# Reshaping a nanobody against a DUF2283 domain-containing protein

The target is a DUF2283 domain-containing protein, and the binder is a 121-residue nanobody.

Target sequence: MKLHVVYNKDGDIVAAARVDTTAPVRIRPNADEQAGHRAADVYVPAEYHHYDLAGVCQNLKVDVKSKSPDLKPKD

Starting nanobody: EVQLVESGGGLVQPGGSLRLSCAASGSLSNIYSMAWYRQAPGKGRELVAGITRGGSTNYADSVKGRFTISRDNAKNTLYLQMNSLRPEDTAVYYCAFMDYDPEIEIVRKYWGQGTLVTVSS

Residues are numbered sequentially along each chain, without an antibody numbering scheme. The site on the target combines a strand from Val14 to Arg18, a helical patch of Leu53, Ala54, Cys57 and Gln58, and nearby loop residues such as Ile27 and Pro29.

In the starting nanobody, CDR3 residues Glu105, Val107 and Lys109 made backbone hydrogen bonds with the target's Arg18, Ala16 and Val14, respectively. Tyr32 and Ser33 of CDR1, with Met98 and Tyr100 of CDR3, met the helix.

All structures and outcomes here come from computational predictions assessed at the interface, and none was measured. Each variant was compared with its parent, the best design up to that point.

## 1. Met98→Leu

This substitution came out behind in the prediction. The binder's Met98 had rested against Ala54, Cys57 and Gln58 on the target helix. With leucine, the complex could not be placed reliably, so there were no new contacts to explain the loss.

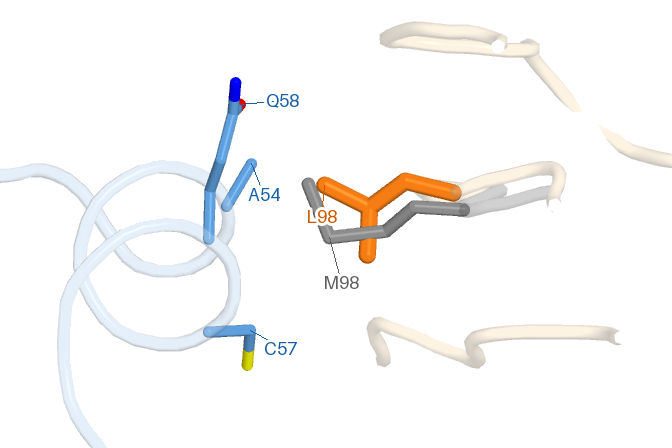
Met98→Leu beside target Ala54, Cys57 and Gln58, with the old side chain gray, the new one orange and target residues blue. Here and below, any dashes link polar atoms that lie close in one sampled model; the text follows the consensus of the predictions, so the two can differ.

## 2. Met34→Gln + Ile106→Leu

The modelled interface improved, and this variant became the parent. Binder Ile106 had touched the target's Ala17 and Ile27, whereas leucine reached Ile27 and Pro29. Binder Ile104 also gained contact with Ile27. Leucine branches farther from the backbone, which may suit this nonpolar loop surface. Position 34 made no consistent target contact with either residue, though an indirect contribution remains possible.

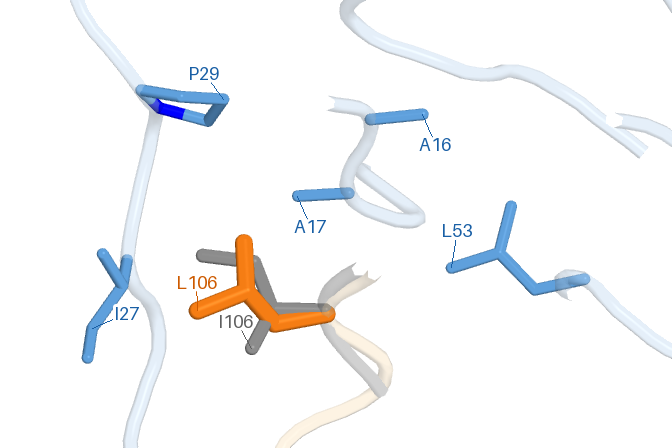
Ile106→Leu with target Ala17, Ile27 and Pro29.

## 3. Leu106→Phe + Val107→Leu

Computed binding dropped sharply. Both larger side chains kept their target partners: Ile27 and Pro29 for position 106, and Leu53, Ala54 and Cys57 for position 107. Binder Glu105 gained a salt bridge to target Arg18 and a hydrogen bond to Thr21, while binder Ser33 lost its hydrogen bond to Gln58. The extra bulk may have shifted the fit, but the contacts hardly explain so large a loss.

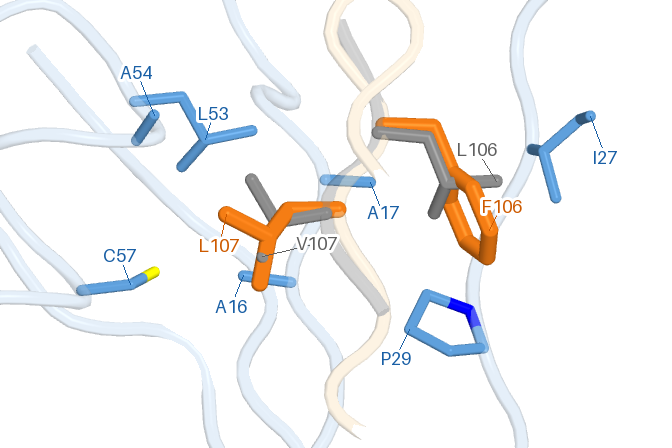
Leu106→Phe + Val107→Leu among target Ile27, Pro29, Leu53, Ala54 and Cys57.

## 4. Tyr32→Gly + Val107→Trp

This pair ranked lower than the parent. Glycine gave up the contacts that binder Tyr32 had made with target Ala54 and Gln58. Tryptophan kept valine's partners and added Ile13, Val14 and Ala15, and the Glu105 salt bridge to Arg18 appeared again. However, binder Met98 came away from Cys57 and Gln58. Broader contact with the strand apparently did not make up for losses along the helix.

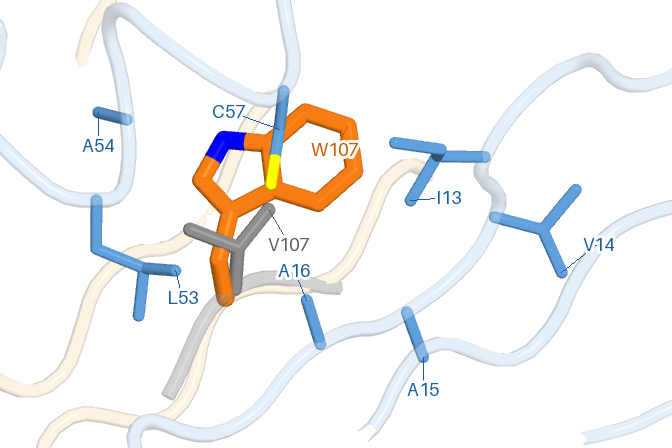
Val107→Trp with target Ile13 to Ala16, Leu53, Ala54 and Cys57.

## 5. Ile104→Asn + Glu105→Arg

These substitutions were predicted to weaken binding severely, and no dependable pose emerged. In the parent, Ile104 lay against the target's Val25 and Ile27, and Glu105 against Arg18. Asparagine would bring a polar amide to a greasy patch, and arginine would set one positive charge beside another. Either could have been responsible.

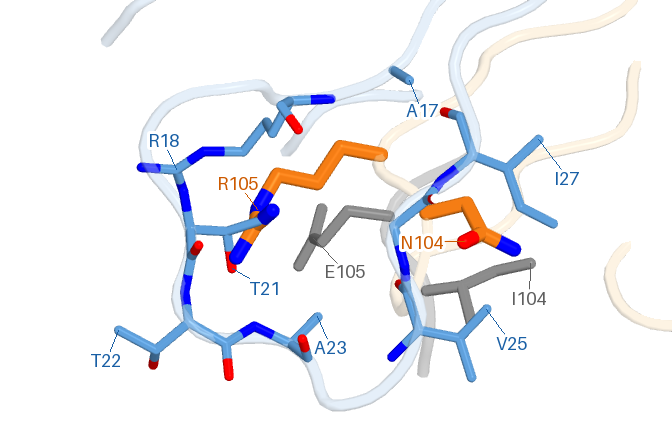
Ile104→Asn + Glu105→Arg laid onto the parent's pose, near target Arg18, Val25 and Ile27.

## 6. Tyr100→Lys + Val107→Phe

The variant fell far behind in the prediction, again without a trustworthy binding geometry. Binder Tyr100 and Val107 had both covered the target's Leu53 and Ala54. Lysine replaced a broad ring with a flexible, charged chain, while phenylalanine added bulk between strand and helix. Together they may have disrupted that shared nonpolar contact.

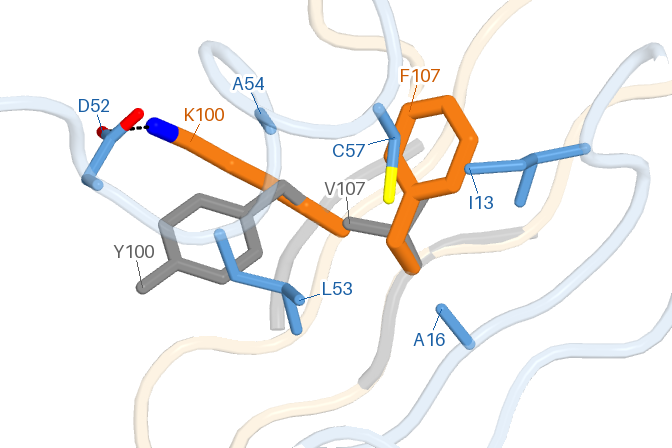
Tyr100→Lys + Val107→Phe near target Ala16, Leu53, Ala54 and Cys57.

## 7. Tyr100→Phe + Glu105→Ser

Computed binding went down. Phenylalanine still covered target Leu53 and Ala54, and serine preserved the backbone hydrogen bond to Arg18. What disappeared was the packing of position 105 against Arg18, presumably because serine is too short. The loss of the tyrosine hydroxyl could also have mattered.

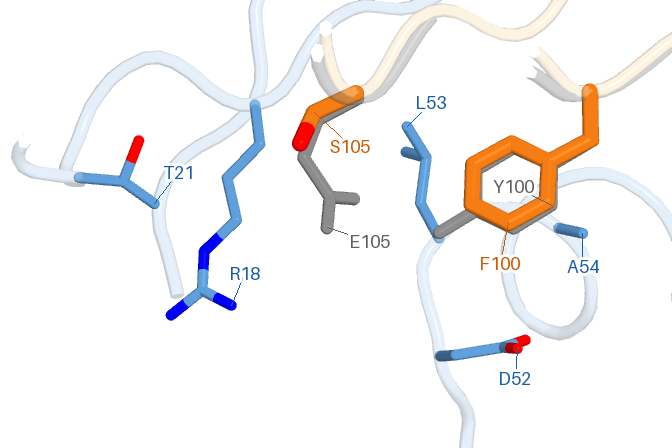
Tyr100→Phe + Glu105→Ser with target Arg18, Leu53 and Ala54.

## 8. Met98→Ile

The modelled interface deteriorated markedly. In this parent, Met98 touched target Cys57 and Gln58, but isoleucine kept only Gln58. Its branch next to the backbone may make it harder to reach along the helix. Binder Glu105 gained a salt bridge to Arg18 and a hydrogen bond to Thr21, so these polar links once more accompanied a lower-ranked design.

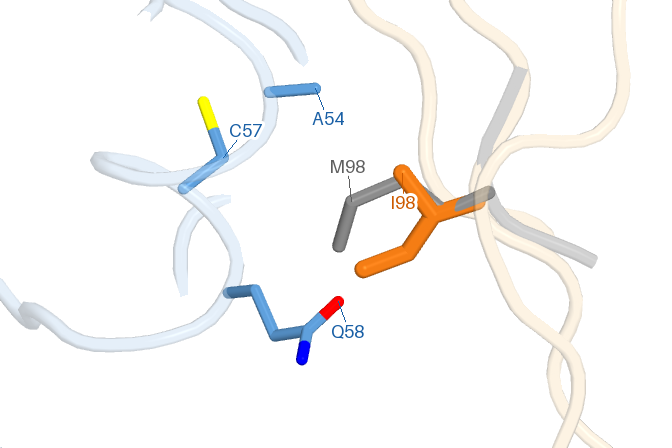
Met98→Ile beside target Ala54, Cys57 and Gln58.

## 9. Glu105→Gln

Glutamine was predicted to strengthen binding and was carried forward. It retained both the backbone hydrogen bond to target Arg18 and the packing against it, so the contacts offer no clear explanation. The parent's glutamate had not been forming a salt bridge there. A neutral side chain of similar length may have offered the same fit at a lower cost of shedding water.

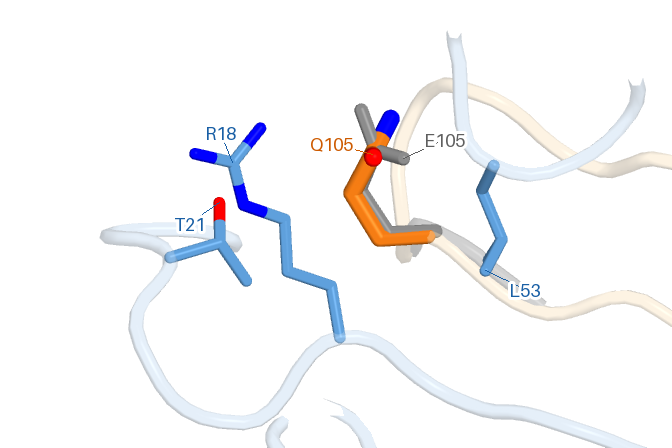
Glu105→Gln with target Arg18, Thr21 and Leu53.

## 10. Leu106→Ile + Arg108→Gln

This combination came out behind in the prediction. Restoring isoleucine at binder position 106 traded target Pro29 for Ala17 while keeping Ile27. Arg108 had only grazed Val14, Ala15 and Pro29, and glutamine made a hydrogen bond to the Val14 backbone. The result agrees with variant 2 in suggesting a preference for Leu106, although neither tested that position alone.

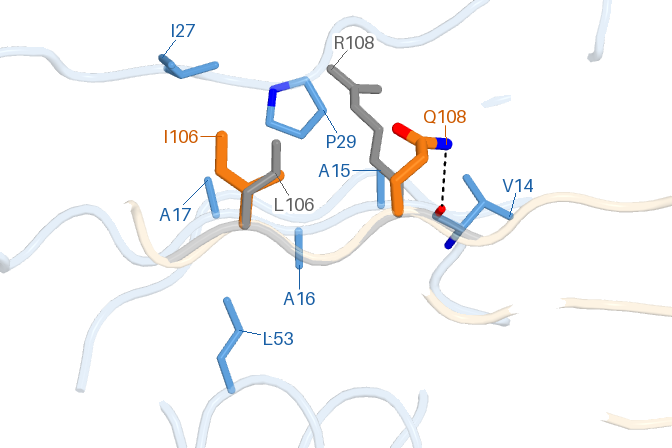
Leu106→Ile + Arg108→Gln with target Val14, Ala17, Ile27 and Pro29.

## 11. Met98→Leu + Lys109→Ile

The pair ranked higher and became the new parent. Binder Leu98 touched target Ala54 as well as Cys57 and Gln58. Ile109 kept lysine's backbone hydrogen bond and packing with Val14, and added Ile13 and Cys57. The framework joined in too: binder Tyr37 packed against and hydrogen-bonded to target Lys74, and binder Arg45 formed a salt bridge with Asp12.

Isoleucine plausibly suits the nonpolar surface between strand and helix, and it removed a positive charge that had sat near Lys74 in the starting design. Leu98 alone had fallen behind in variant 1, which points toward Ile109, but the parents differed and the two substitutions may work together.

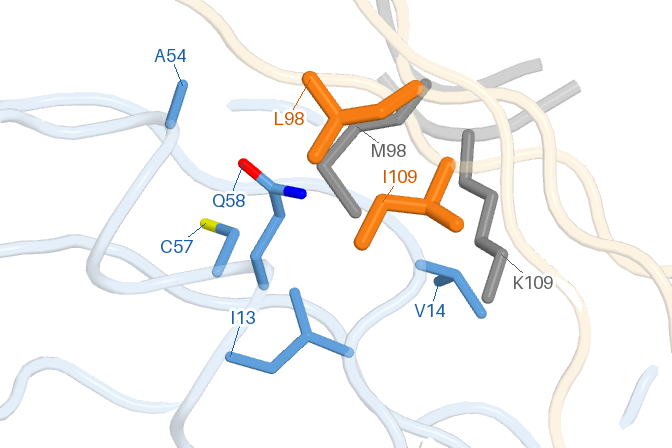
Met98→Leu + Lys109→Ile with target Ile13, Val14, Ala54, Cys57 and Gln58.

## 12. Glu103→Gly + Arg108→Tyr

These changes were predicted to weaken binding. Binder position 103 only brushed target Pro24, before and after. Tyrosine settled against Ala15 and Pro29, where Arg108 had made just glancing contact with Val14 and Ala15. The added packing brought no overall benefit, and the contacts do not show why.

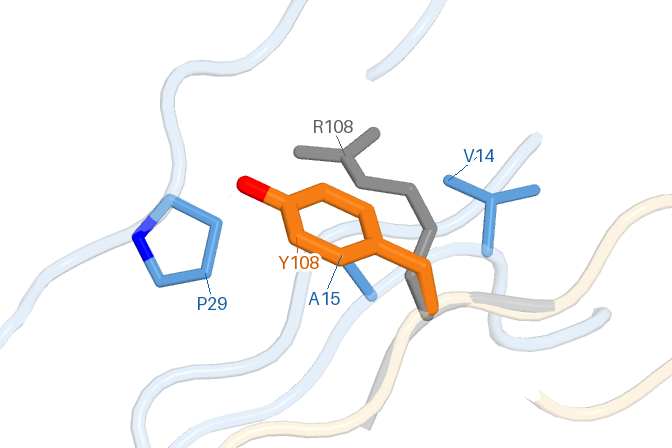
Arg108→Tyr beside target Val14, Ala15 and Pro29.

## 13. Arg108→Ser

Computed binding stayed about level, and the parent was kept. Serine, like arginine, only skimmed target Val14 and Ala15. Elsewhere, binder Tyr37 stopped packing against Lys74 without an evident penalty. The long, charged side chain at position 108 therefore seemed to contribute little.

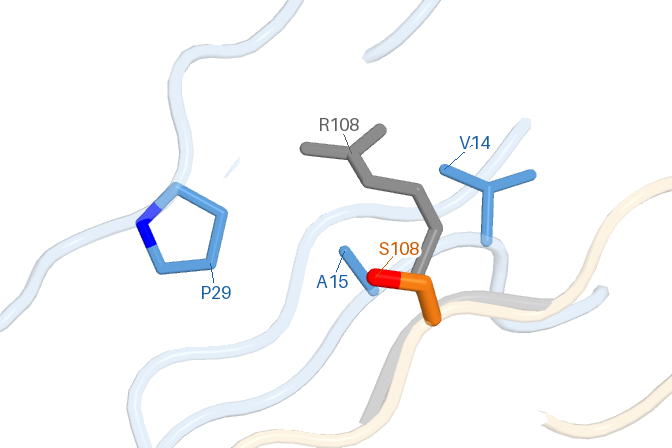
Arg108→Ser beside target Val14, Ala15 and Pro29.

## 14. Glu103→Gly

On its own, this substitution left the ranking essentially unchanged and was not carried forward. Glycine lost only a faint contact with target Pro24. Since the parent was the same as for variant 12, that earlier decline probably came from Tyr108, alone or in combination with the glycine.

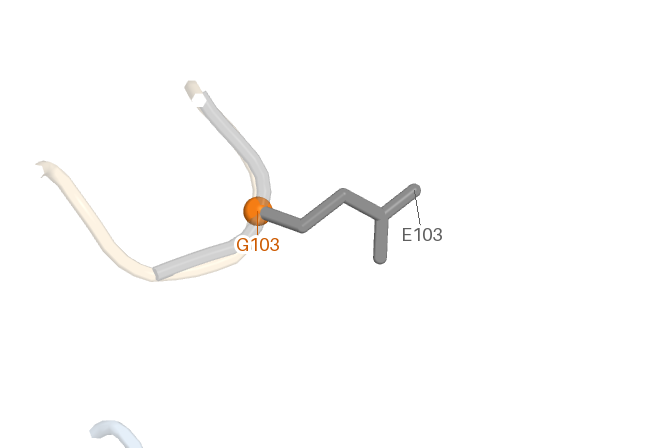
Glu103→Gly, with no target residue close enough to be drawn.

## 15. Gln105→Gly

The modelled interface deteriorated. Binder Gln105 had packed against target Arg18 and Pro24 and made a backbone hydrogen bond to Arg18. Glycine lost these interactions, leaving only light contact with Ala16, Ala17, Arg18 and Leu53, and neighbouring Ile104 slipped off Val25. Glycine can form the same backbone bond in principle, so its flexibility may have loosened this stretch of CDR3.

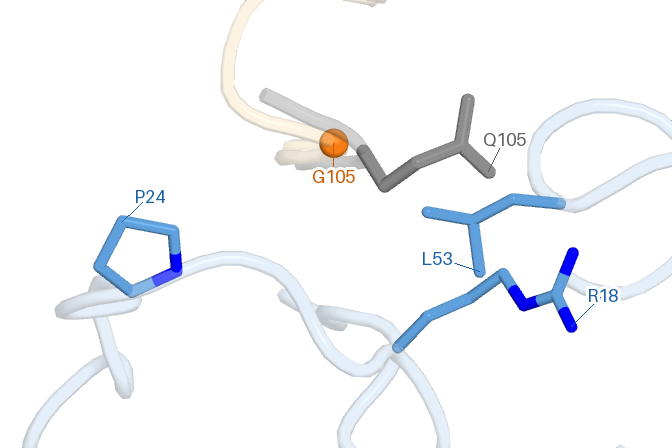
Gln105→Gly with target Arg18, Pro24 and Leu53.

## 16. Tyr32→Gln + Ile109→Trp

This variant ranked far lower. Binder Tyr32 had rested on target Ala54, whereas glutamine scarcely reached Gln58. Trp109 held on to Val14, including the backbone bond, but exchanged Ile13 and Cys57 for Gln58. The framework links from Tyr37 to Lys74 and from Arg45 to Asp12 also vanished. Tryptophan may have been too large for the space isoleucine filled, though the loss of Tyr32 could share the blame.

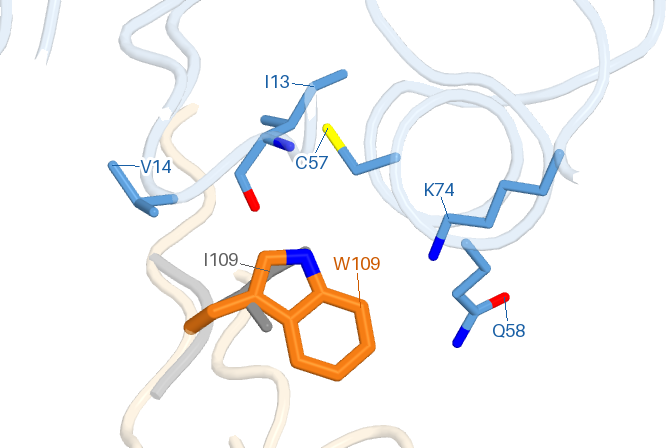
Ile109→Trp with target Ile13, Val14, Cys57, Gln58 and Lys74.

## 17. Glu103→Pro + Gln105→Glu

Computed binding went down. Proline remained at the fringe of target Pro24, as Glu103 had been. Glu105 kept the backbone bond and packing with Arg18 but lacked glutamine's contact with Pro24. This fits the preference for glutamine seen in variant 9, although proline may also have constrained the loop.

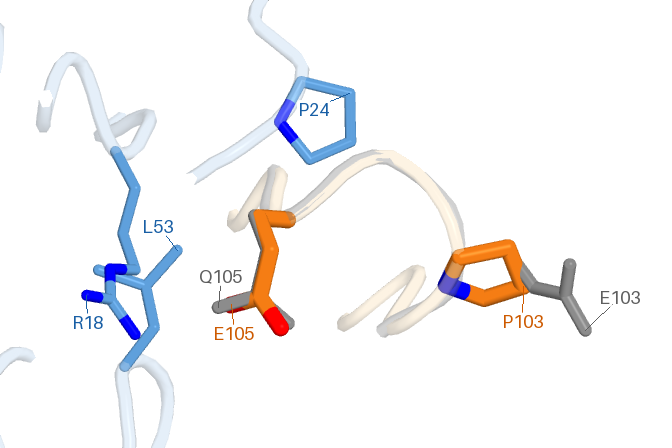
Glu103→Pro + Gln105→Glu near target Arg18, Pro24 and Leu53.

## The resulting design

Variant 11 was the best overall, carrying Met34→Gln + Met98→Leu + Glu105→Gln + Ile106→Leu + Lys109→Ile. It ranked far above the starting nanobody in the prediction, and its modelled interface was moderately confident.

Final nanobody: EVQLVESGGGLVQPGGSLRLSCAASGSLSNIYSQAWYRQAPGKGRELVAGITRGGSTNYADSVKGRFTISRDNAKNTLYLQMNSLRPEDTAVYYCAFLDYDPEIQLVRIYWGQGTLVTVSS

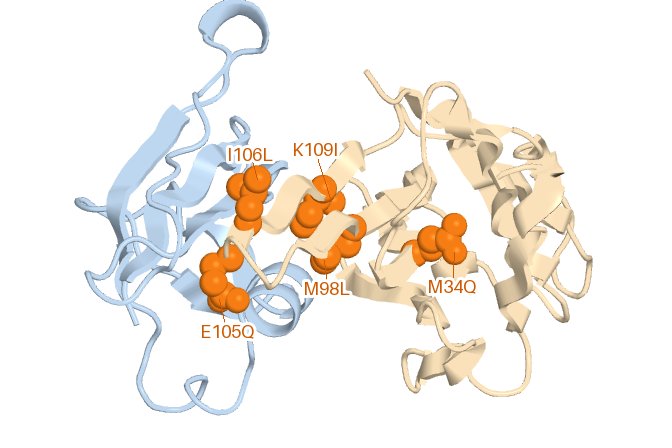
The whole final complex, with the target pale blue, the binder pale orange and side chains that differ from the start as orange spheres.

## What this target wants from a binder

The predictions favor a CDR3 that pairs with the target strand, through backbone hydrogen bonds from binder positions 105, 107 and 109 to Arg18, Ala16 and Val14. Compact nonpolar side chains suit the space between strand and helix, with Val107 on Leu53 and Cys57, and Ile109 on Ile13, Val14 and Cys57. Every variant with a bulkier residue at 107, or tryptophan at 109, ranked lower, though each carried a second substitution.

On the helix, the models favor the rings of Tyr32 and Tyr100, along with Leu98 when accompanied by Ile109. On the target's Val25, Ile27 and Pro29, they favor aliphatic Ile104 and Leu106. Position 105 did best with long, neutral glutamine beside Arg18. Framework residues complete the modelled interface: Tyr37 bonds to target Gln58 and Lys74, Gly44 to Asp75, Arg45 to Asp12, and Trp111 to the Ile13 backbone.

Positions 103 and 108 appear peripheral, tolerating glycine and serine respectively. The predictions argue against isoleucine at 98 and glycine at 105 and, less directly, against tyrosine at 108 or polar replacements for the residues covering nonpolar patches. They also discourage pursuing a salt bridge to Arg18 at the expense of the fit along the helix.